Side-chain replacements in a minibinder against a Bro-N domain-containing protein

A tryptophan on one of the target's helices was the landmark of this site, a long hydrophobic surface bordered by charged residues. The target was a Bro-N domain-containing protein from Methanobacteriaceae, or possibly one domain of it, and the binder was a 93-residue minibinder with two helices joined by a loop. All structures and binding changes here were computed, not measured at the bench.

Target sequence: MTNNLVETLLYKNEESAVSINVVIDQENETMWATQKTIAELFNVNVPAISKHLKNIFNEGELTKNSVISKMETTANDGKKYNRNFYNLDAIISVGYRVNSKEATQFRKWATKILMEYMVKGFALDTELLKNGSRFGKDYFDELLEKIKEI

Starting binder: SKMEEIKKEVEEDWEEEFKKLLEMPEKRKEEAKKELLEFFKEEGVKNEKLRAFLFLVVDIVAARIRKRVTEKAYGIKDFIENFLNKAEEKLKQ

Here is the predicted structure of the unmutated complex.
Amino acid sequence: MTNNLVETLLYKNEESAVSINVVIDQENETMWATQKTIAELFNVNVPAISKHLKNIFNEGELTKNSVISKMETTANDGKKYNRNFYNLDAIISVGYRVNSKEATQFRKWATKILMEYMVKGFALDTELLKNGSRFGKDYFDELLEKIKEI
Amino acid sequence: SKMEEIKKEVEEDWEEEFKKLLEMPEKRKEEAKKELLEFFKEEGVKNEKLRAFLFLVVDIVAARIRKRVTEKAYGIKDFIENFLNKAEEKLKQ
């Protein structure tokens, strides 16, 4: 892996501008965060995050090599440090273990999304199948009839 | 030739369908962001880092869906091309 410099991402939403220290990984469709960032978003201390991560790996919920990347960062003092970054899978797994108001809010949101998927029965796969159904059996039957007329 | 006309019509049909398929994940992303704002209000989510994180999750999920839609669309194109190639070979007999 090439060395990457991680920059603080300033994320602005409709209600405020917020500095969040994450790396967006478009190629692998994930994000990466330090334990410090994970602690901030769930409002717990870093040792609590570290403990949950150890348990996650020891119990086989996630594999370290698949969810950890070491990246170089520039600290506020101007010095560069190598730090472990954890991908979205790890952040989610931590969110299901942490005991905080923020983790509870995260889990309620995740539950709401799952329930909407189950209740509406219109998962994105269903919408994709409808939009892609133009190329079903009937389409190819008509196409074959056109070819037979050649 | 008539076979070339059929291939052209099929390519146009596929391109039209592909455009429609790509619009879906963007519409879903914007709806999800609106629902997320309502969730923040209803549940009193005040931690700004958590709010930013959840918006980023929506963005990442939308990107994953867009990639899968694209992969499926090109899979359909490959199937169609194989179908037409086989039909063209039979016409030569």
């Amino acid at each position: 892996m090439t060395n990457n410099l991680v920059e603080t991402l300033l994320y602005k939403n409709e209600e405020s501008a917020v500095s969040i220290n994450v790396v967006i990984d478009q190629e692998n469709e994930t994000m990466w965060a330090t334990q410090k960032t994970i602690a901030e978003l769930f409002n717990v201390n870093v040792p609590a995050i570290s403990k949950h991560l150890k348990n996650i790996f020891n119990e086989g919920e996630l594999t370290k090599n698949s969810v950890i990347s070491k990246m170089e960062t520039t600290a506020n003092d101007g010095k560069k440090y190598n730090r472990n970054f954890y991908n979205l899978d790890a952040i989610i797994s931590v969110g299901y273990r942490v005991n905080s108001k923020e983790a509870t809010q995260f889990r309620k949101w995740a539950t709401k999304i799952l329930m909407e998927y189950m209740v509406k029965g219109f998962a994105l796969d269903t919408e994709l199948l409808k939009n892609g159904s133009r190329f079903g059996k009937d389409y190819f039957d008509e196409l074959l009839e056109k070819i037979k007329e050649i | 030739s008539k076979m070339e006309e059929i291939k052209k019509e099929v390519e146009e049909d596929w391109e039209e369908e592909f455009k429609k398929l790509l619009e879906m994940p963007e519409k879903r992303k914007e709806e999800a962001k609106k629902e997320l704002l309502e969730f923040f209000k209803e549940e009193g989510v005040k931690n700004e880092k958590l709010r930013a994180f959840l918006f980023l999750v929506v963005d990442i999920v939308a990107a994953r869906i867009r990639k899968r839609v694209t992969e499926k669309a090109y899979g359909i194109k490959d199937f169609i091309e194989n179908f037409l190639n086989k039909a063209e070979e039979k016409l030569k007999q």

1. The first variant was Arg28Gln + Leu37Glu + Val58Ile. In the binder's first helix, Arg28 lay against target Leu124 and formed a salt bridge with Glu127, while Leu37 grazed target Glu14; Val58, in the second helix, just reached the landmark Trp109. The variant ranked better, and all three replacements were carried forward. Gln28 rested on target Lys120 and Leu124, Glu37 stayed peripheral, and Ile58 settled against Trp109. Isoleucine's extra carbon may have filled space beside the indole, but no replacement could be credited individually.

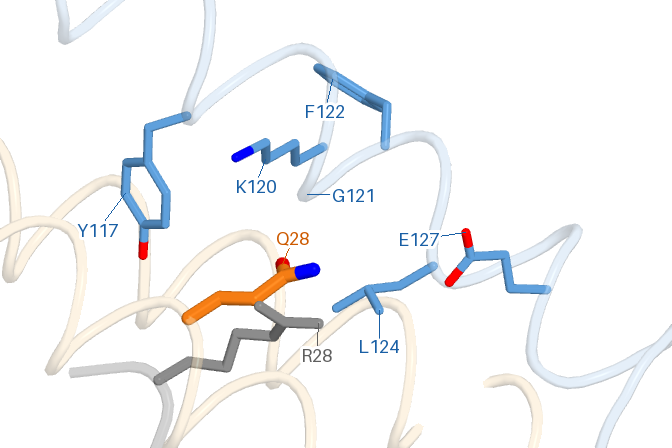
Binder Arg28Gln near target Lys120, Leu124 and Glu127, with the old side chain gray, the new one orange and target residues blue. Dashes in these pictures mark polar contacts in a single prediction; the text counts only contacts that most of the models share.

2. Glu43Asp shortened an acid at the end of the first helix that paired with target Lys108. The modelled interaction got weaker. Asp43 kept the salt bridge and added a hydrogen bond to target Gln105, but packing was lost elsewhere, suggesting that the shorter side chain reached its partner at some cost to the overall fit.

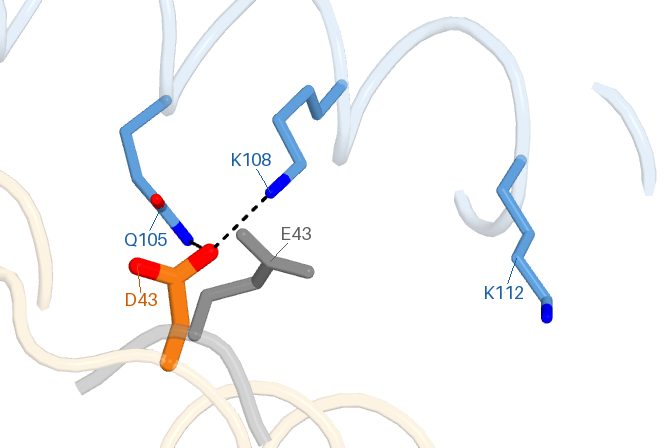
Glu43Asp with target Gln105, Lys108 and Lys112.

3. Glu9Asp + Lys29Met + Glu43Trp altered the first helix, where Glu9 and Glu43 formed salt bridges with target Lys146 and Lys108, respectively, and Lys29 brushed target Tyr117. This combination came out behind in the prediction. Neither Asp9 nor Met29 held a steady contact, while Trp43 lay on target Lys108 and made a backbone hydrogen bond to Gln105. Losing one or both salt bridges was a plausible cause.

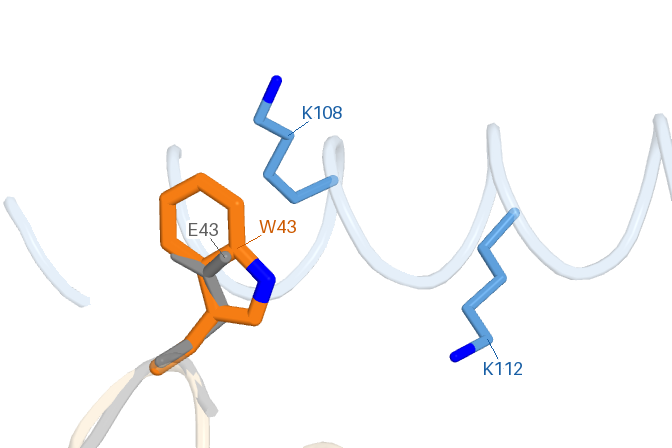
Glu43Trp beside target Lys108 and Lys112.

4. Next came Gln28Glu + Glu43Asp + Ile80Leu. Gln28 had touched target Lys120 and Leu124, Glu43 had paired with Lys108, and Ile80, in the second helix, had sat against target Phe135 and Phe140. The variant ranked worse. Glu28 lost the Leu124 contact, whereas Asp43 kept its salt bridge and Leu80 its aromatic neighbours. Having been unfavorable alone, Glu43Asp may have been enough to explain the result.

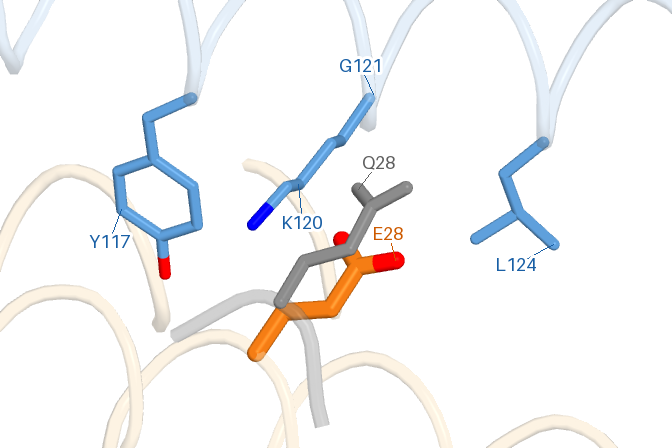
Gln28Glu among target Tyr117, Lys120 and Leu124.

5. Leu36Ile moved the branch point of a first-helix side chain resting on target Trp109. It was predicted to be damaging. Ile36 still touched Trp109 and also reached target Ile113, so the local contacts offered no explanation. Branching next to the backbone suits a helix less well, which may have contributed.

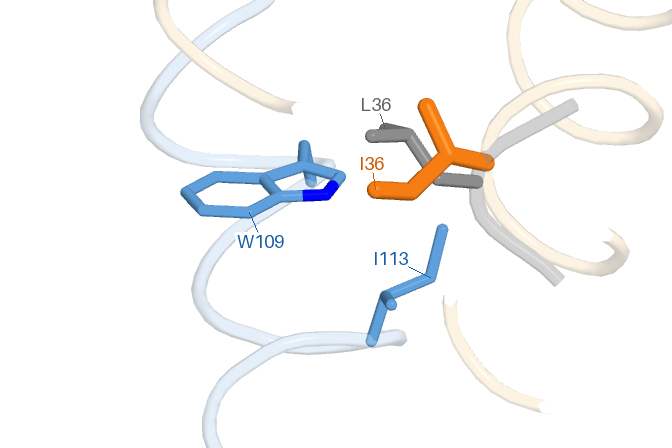
Leu36Ile next to target Trp109 and Ile113.

6. Phe39Glu put an acid in place of a first-helix ring lying among target Gln105, Lys108, Trp109 and Ile113. The modelled interaction got much weaker. Of those partners Glu39 retained only Trp109, although it gained a salt bridge with target Lys112. An ion pair probably could not repay the loss of a broad nonpolar face.

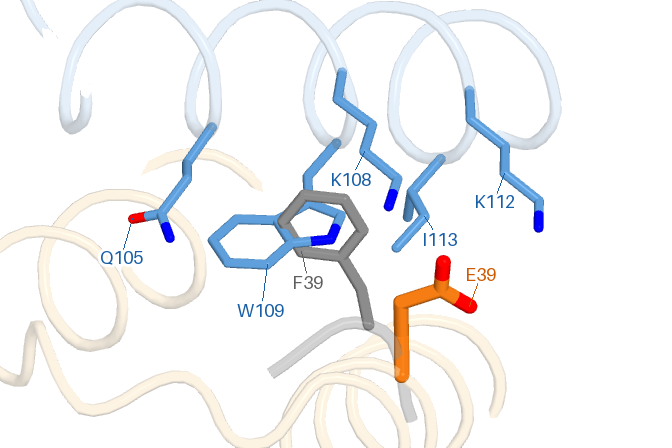
Phe39Glu with target Gln105, Lys108, Trp109, Lys112 and Ile113.

7. Near the start of the second helix, Lys49Val removed a lysine salt-bridged to target Glu40. The ranking was essentially unchanged, and the replacement was not kept. Val49 nestled against target Ile20 and Leu41, so hydrophobic contact may have offset the missing charge pair.

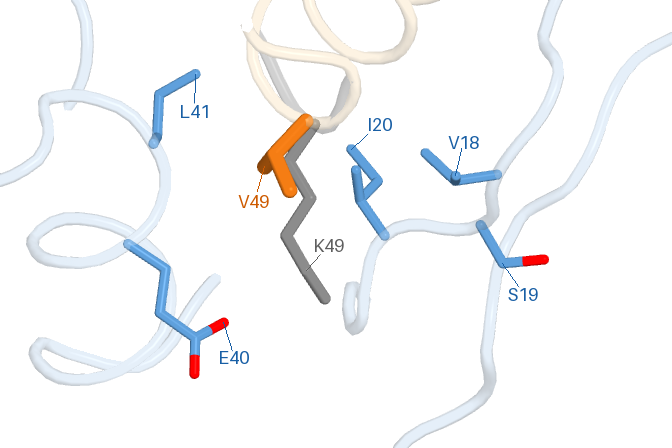
Lys49Val near target Ile20, Glu40 and Leu41.

8. Met24Ile + Gln28Arg + Asn47Ser involved the first helix and the loop. Met24 had touched target Leu124, Gln28 both Lys120 and Leu124, and the loop's Asn47 target Glu102. The prediction put this variant level with the best design so far, which stayed in place. Ile24 met target Leu128, Arg28 hydrogen-bonded to the Lys120 backbone, and Ser47 scarcely reached Glu102. Glutamine thus seemed dispensable at binder position 28, though opposing effects could have cancelled.

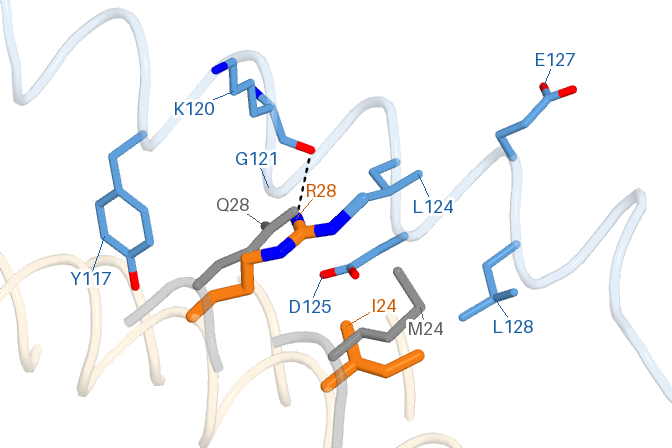
Gln28Arg and Met24Ile with target Lys120, Leu124 and Leu128.

9. Phe53Leu trimmed a second-helix residue seated among target Met31, Leu41, Leu88, Ile91 and Phe106. It was predicted to be tolerated, without a gain, and was not adopted. Leu53 contacted target Met31, Leu41 and Phe42, suggesting that this pocket could accept a smaller hydrophobic group in a different arrangement.

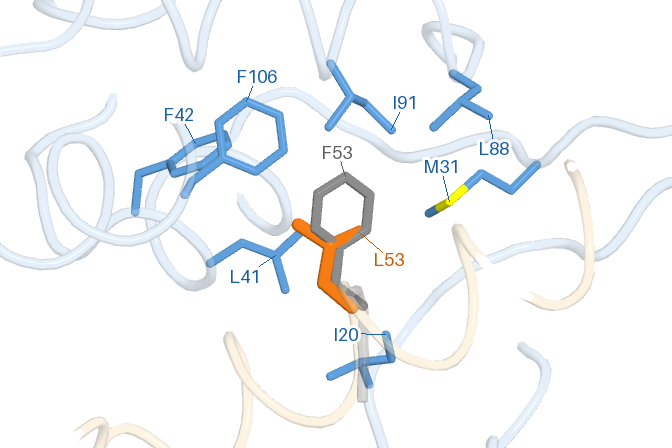
Phe53Leu among target Met31, Leu41, Phe42, Leu88, Ile91 and Phe106.

10. Glu9Lys reversed the charge of the binder residue paired with target Lys146. The variant ranked about the same, so Glu9 stayed. Lys9 lost the salt bridge and sat near the similarly charged target Arg134, which implied that charge at this position mattered little.

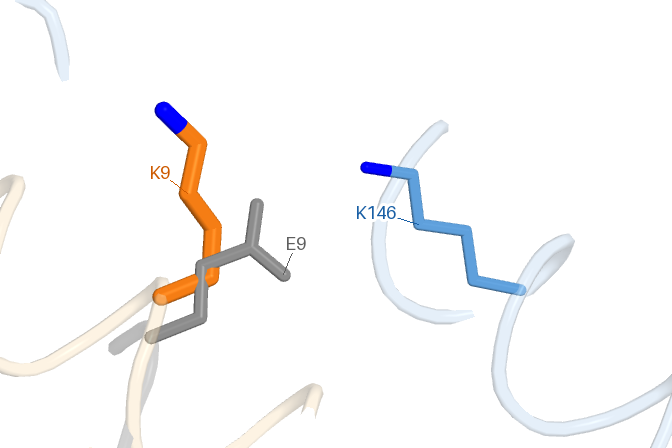
Glu9Lys and target Lys146.

11. Phe39Ser + Ile60Glu + Ala62Gln spanned both helices. Phe39 had covered the patch around target Trp109, Ile60 had lain against target Thr30, Met31 and Leu88, and Ala62 had skimmed target Tyr117. The variant came out far behind in the prediction. Ser39 hydrogen-bonded to Trp109, Glu60 touched target Glu29 and hydrogen-bonded to the Thr30 backbone, and Gln62 remained marginal. Lost hydrophobic packing was the likely cause, consistent with Phe39Glu, but the individual effects were not separated.

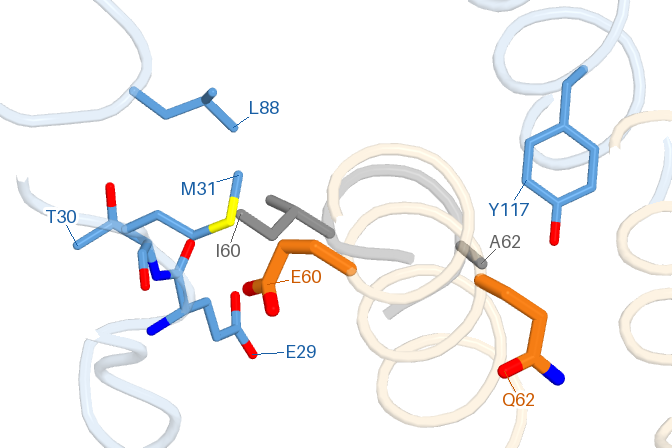
Ile60Glu and Ala62Gln with target Glu29, Thr30, Met31, Leu88 and Tyr117.

12. Pro25Ala replaced a first-helix proline that leaned on target Leu124. It was predicted to be advantageous, and this became the best design so far. Ala25 itself hardly touched Leu124, but binder Glu17, Val69 and Ile76 gained contacts with target Leu128, Leu124 and Leu129, respectively. Alanine restores the backbone amide hydrogen that proline lacks, and may have let the helices settle better against these leucines.

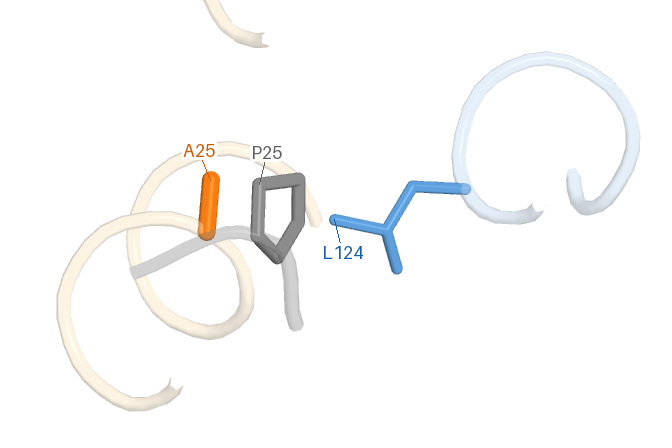
Pro25Ala beside target Leu124.

13. Glu43Asp was tried again, now with Ala25 present and Glu43 still paired with target Lys108. Once more it ranked worse. Asp43 preserved the salt bridge and touched target Gln105, so no missing contact explained the result. Its recurrence suggested that glutamate's longer reach gave a better geometry.

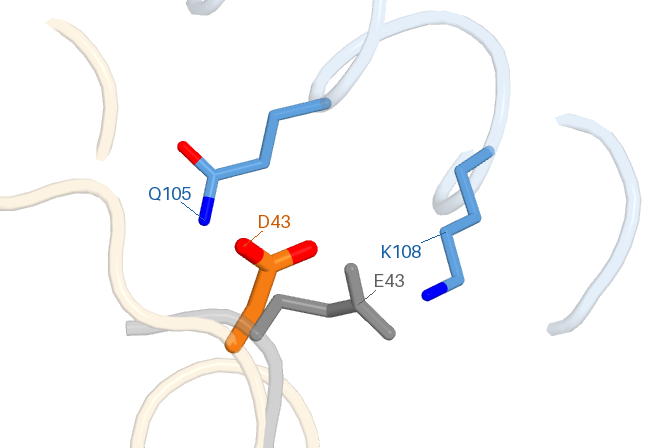
Glu43Asp near target Gln105 and Lys108.

14. Glu48Lys switched the charge at the start of the second helix, where Glu48 lay on target Val18. The modelled interaction stayed about as strong, and the replacement was left out. Lys48 kept that contact and hydrogen-bonded to target Ser16. The aliphatic stem of either side chain could presumably serve against the valine.

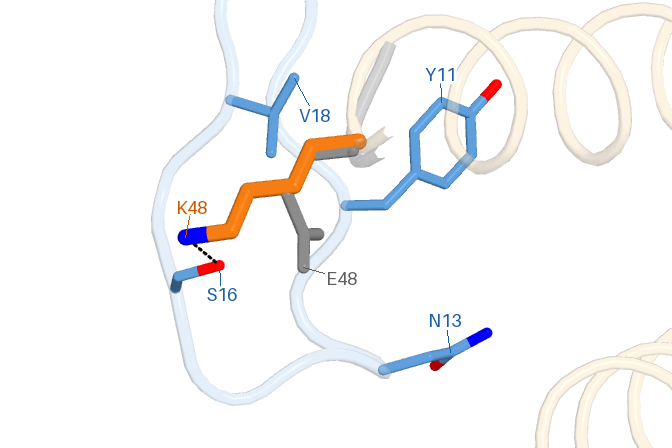
Glu48Lys with target Tyr11, Asn13, Ser16 and Val18.

15. Val69Ile enlarged a second-helix residue touching target Leu124. It came out neither ahead nor behind in the prediction, and valine was retained. Ile69 touched the same leucine, its added carbon apparently finding nothing further to cover.

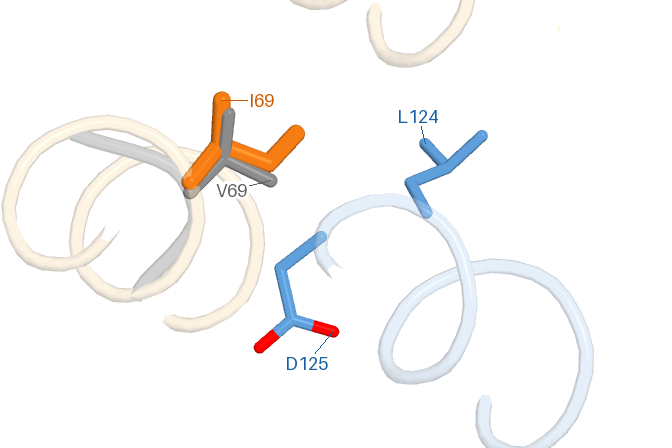
Val69Ile next to target Leu124 and Asp125.

16. Ile80Leu, this time alone, changed the binder residue lying against target Phe135 and Phe140. The ranking held steady, leaving Ile80 in place. Leu80 met the same rings, and its neutrality suggested that the other replacements lay behind the fourth variant's decline.

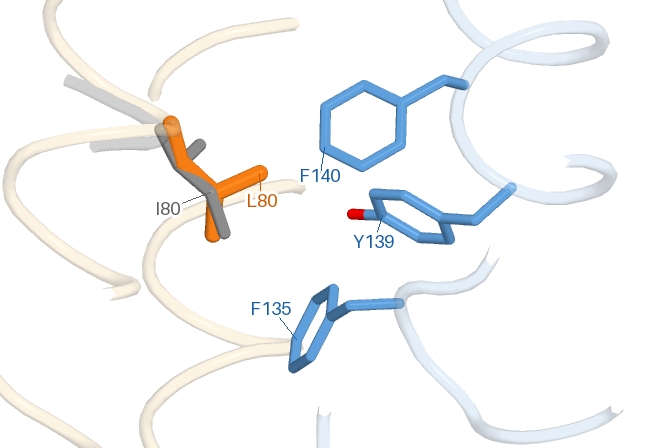
Ile80Leu among target Phe135, Tyr139 and Phe140.

17. Glu35Lys reversed a charge in the first helix, where Glu35 rested on target Ile113. It was predicted to be tolerated but brought no advantage, and was not kept. Lys35 maintained the contact and added a salt bridge with target Glu116, perhaps too exposed to water to contribute much.

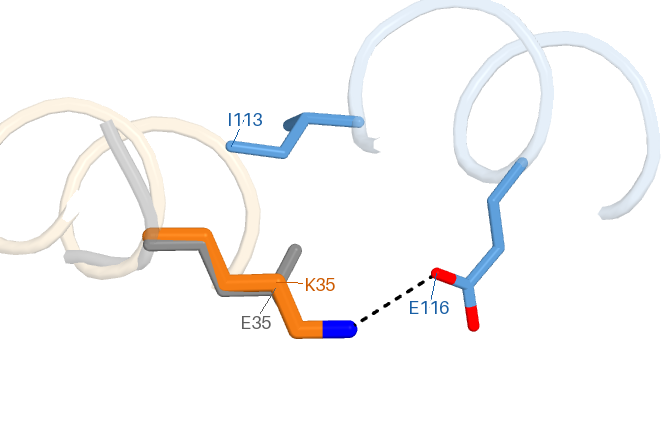
Glu35Lys with target Ile113 and Glu116.

The best design overall carried Pro25Ala + Arg28Gln + Leu37Glu + Val58Ile. It ranked better than the starting binder, and its interface was predicted with confidence.

Final binder: SKMEEIKKEVEEDWEEEFKKLLEMAEKQKEEAKKELEEFFKEEGVKNEKLRAFLFLVIDIVAARIRKRVTEKAYGIKDFIENFLNKAEEKLKQ

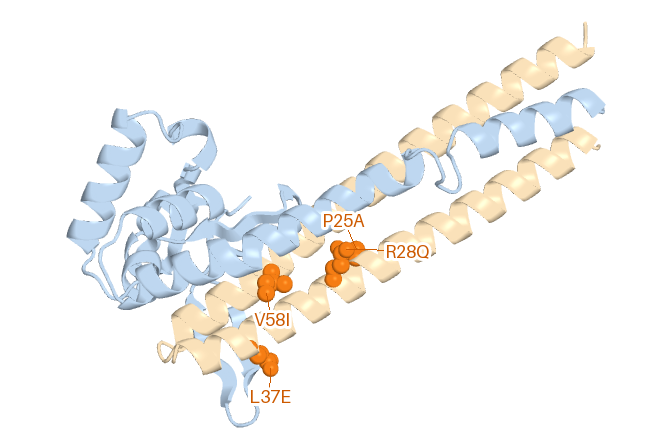
The whole final complex, with the target pale blue, the binder pale orange and the side chains that differ from the start as orange spheres.

For this target, the predictions favored hydrophobic cover around Trp109, supplied by binder Leu36, Phe39, Leu54, Val57 and Ile58. A large nonpolar side chain at binder position 39 appeared especially important, and single replacements favored leucine over isoleucine at 36, glutamate over aspartate at 43, and alanine over proline at 25. Binder Phe53 and Ile60 covered the patch around target Met31 and Leu88, while Ile80 met target Phe135 and Phe140; leucine served about equally at 53 and 80.

The predictions were largely indifferent to the charge changes tried at binder positions 9, 35, 48 and 49. What they argued against most was exchanging hydrophobic packing for polar side chains, clearly at position 39 and possibly at 60, even when a new salt bridge or hydrogen bond formed.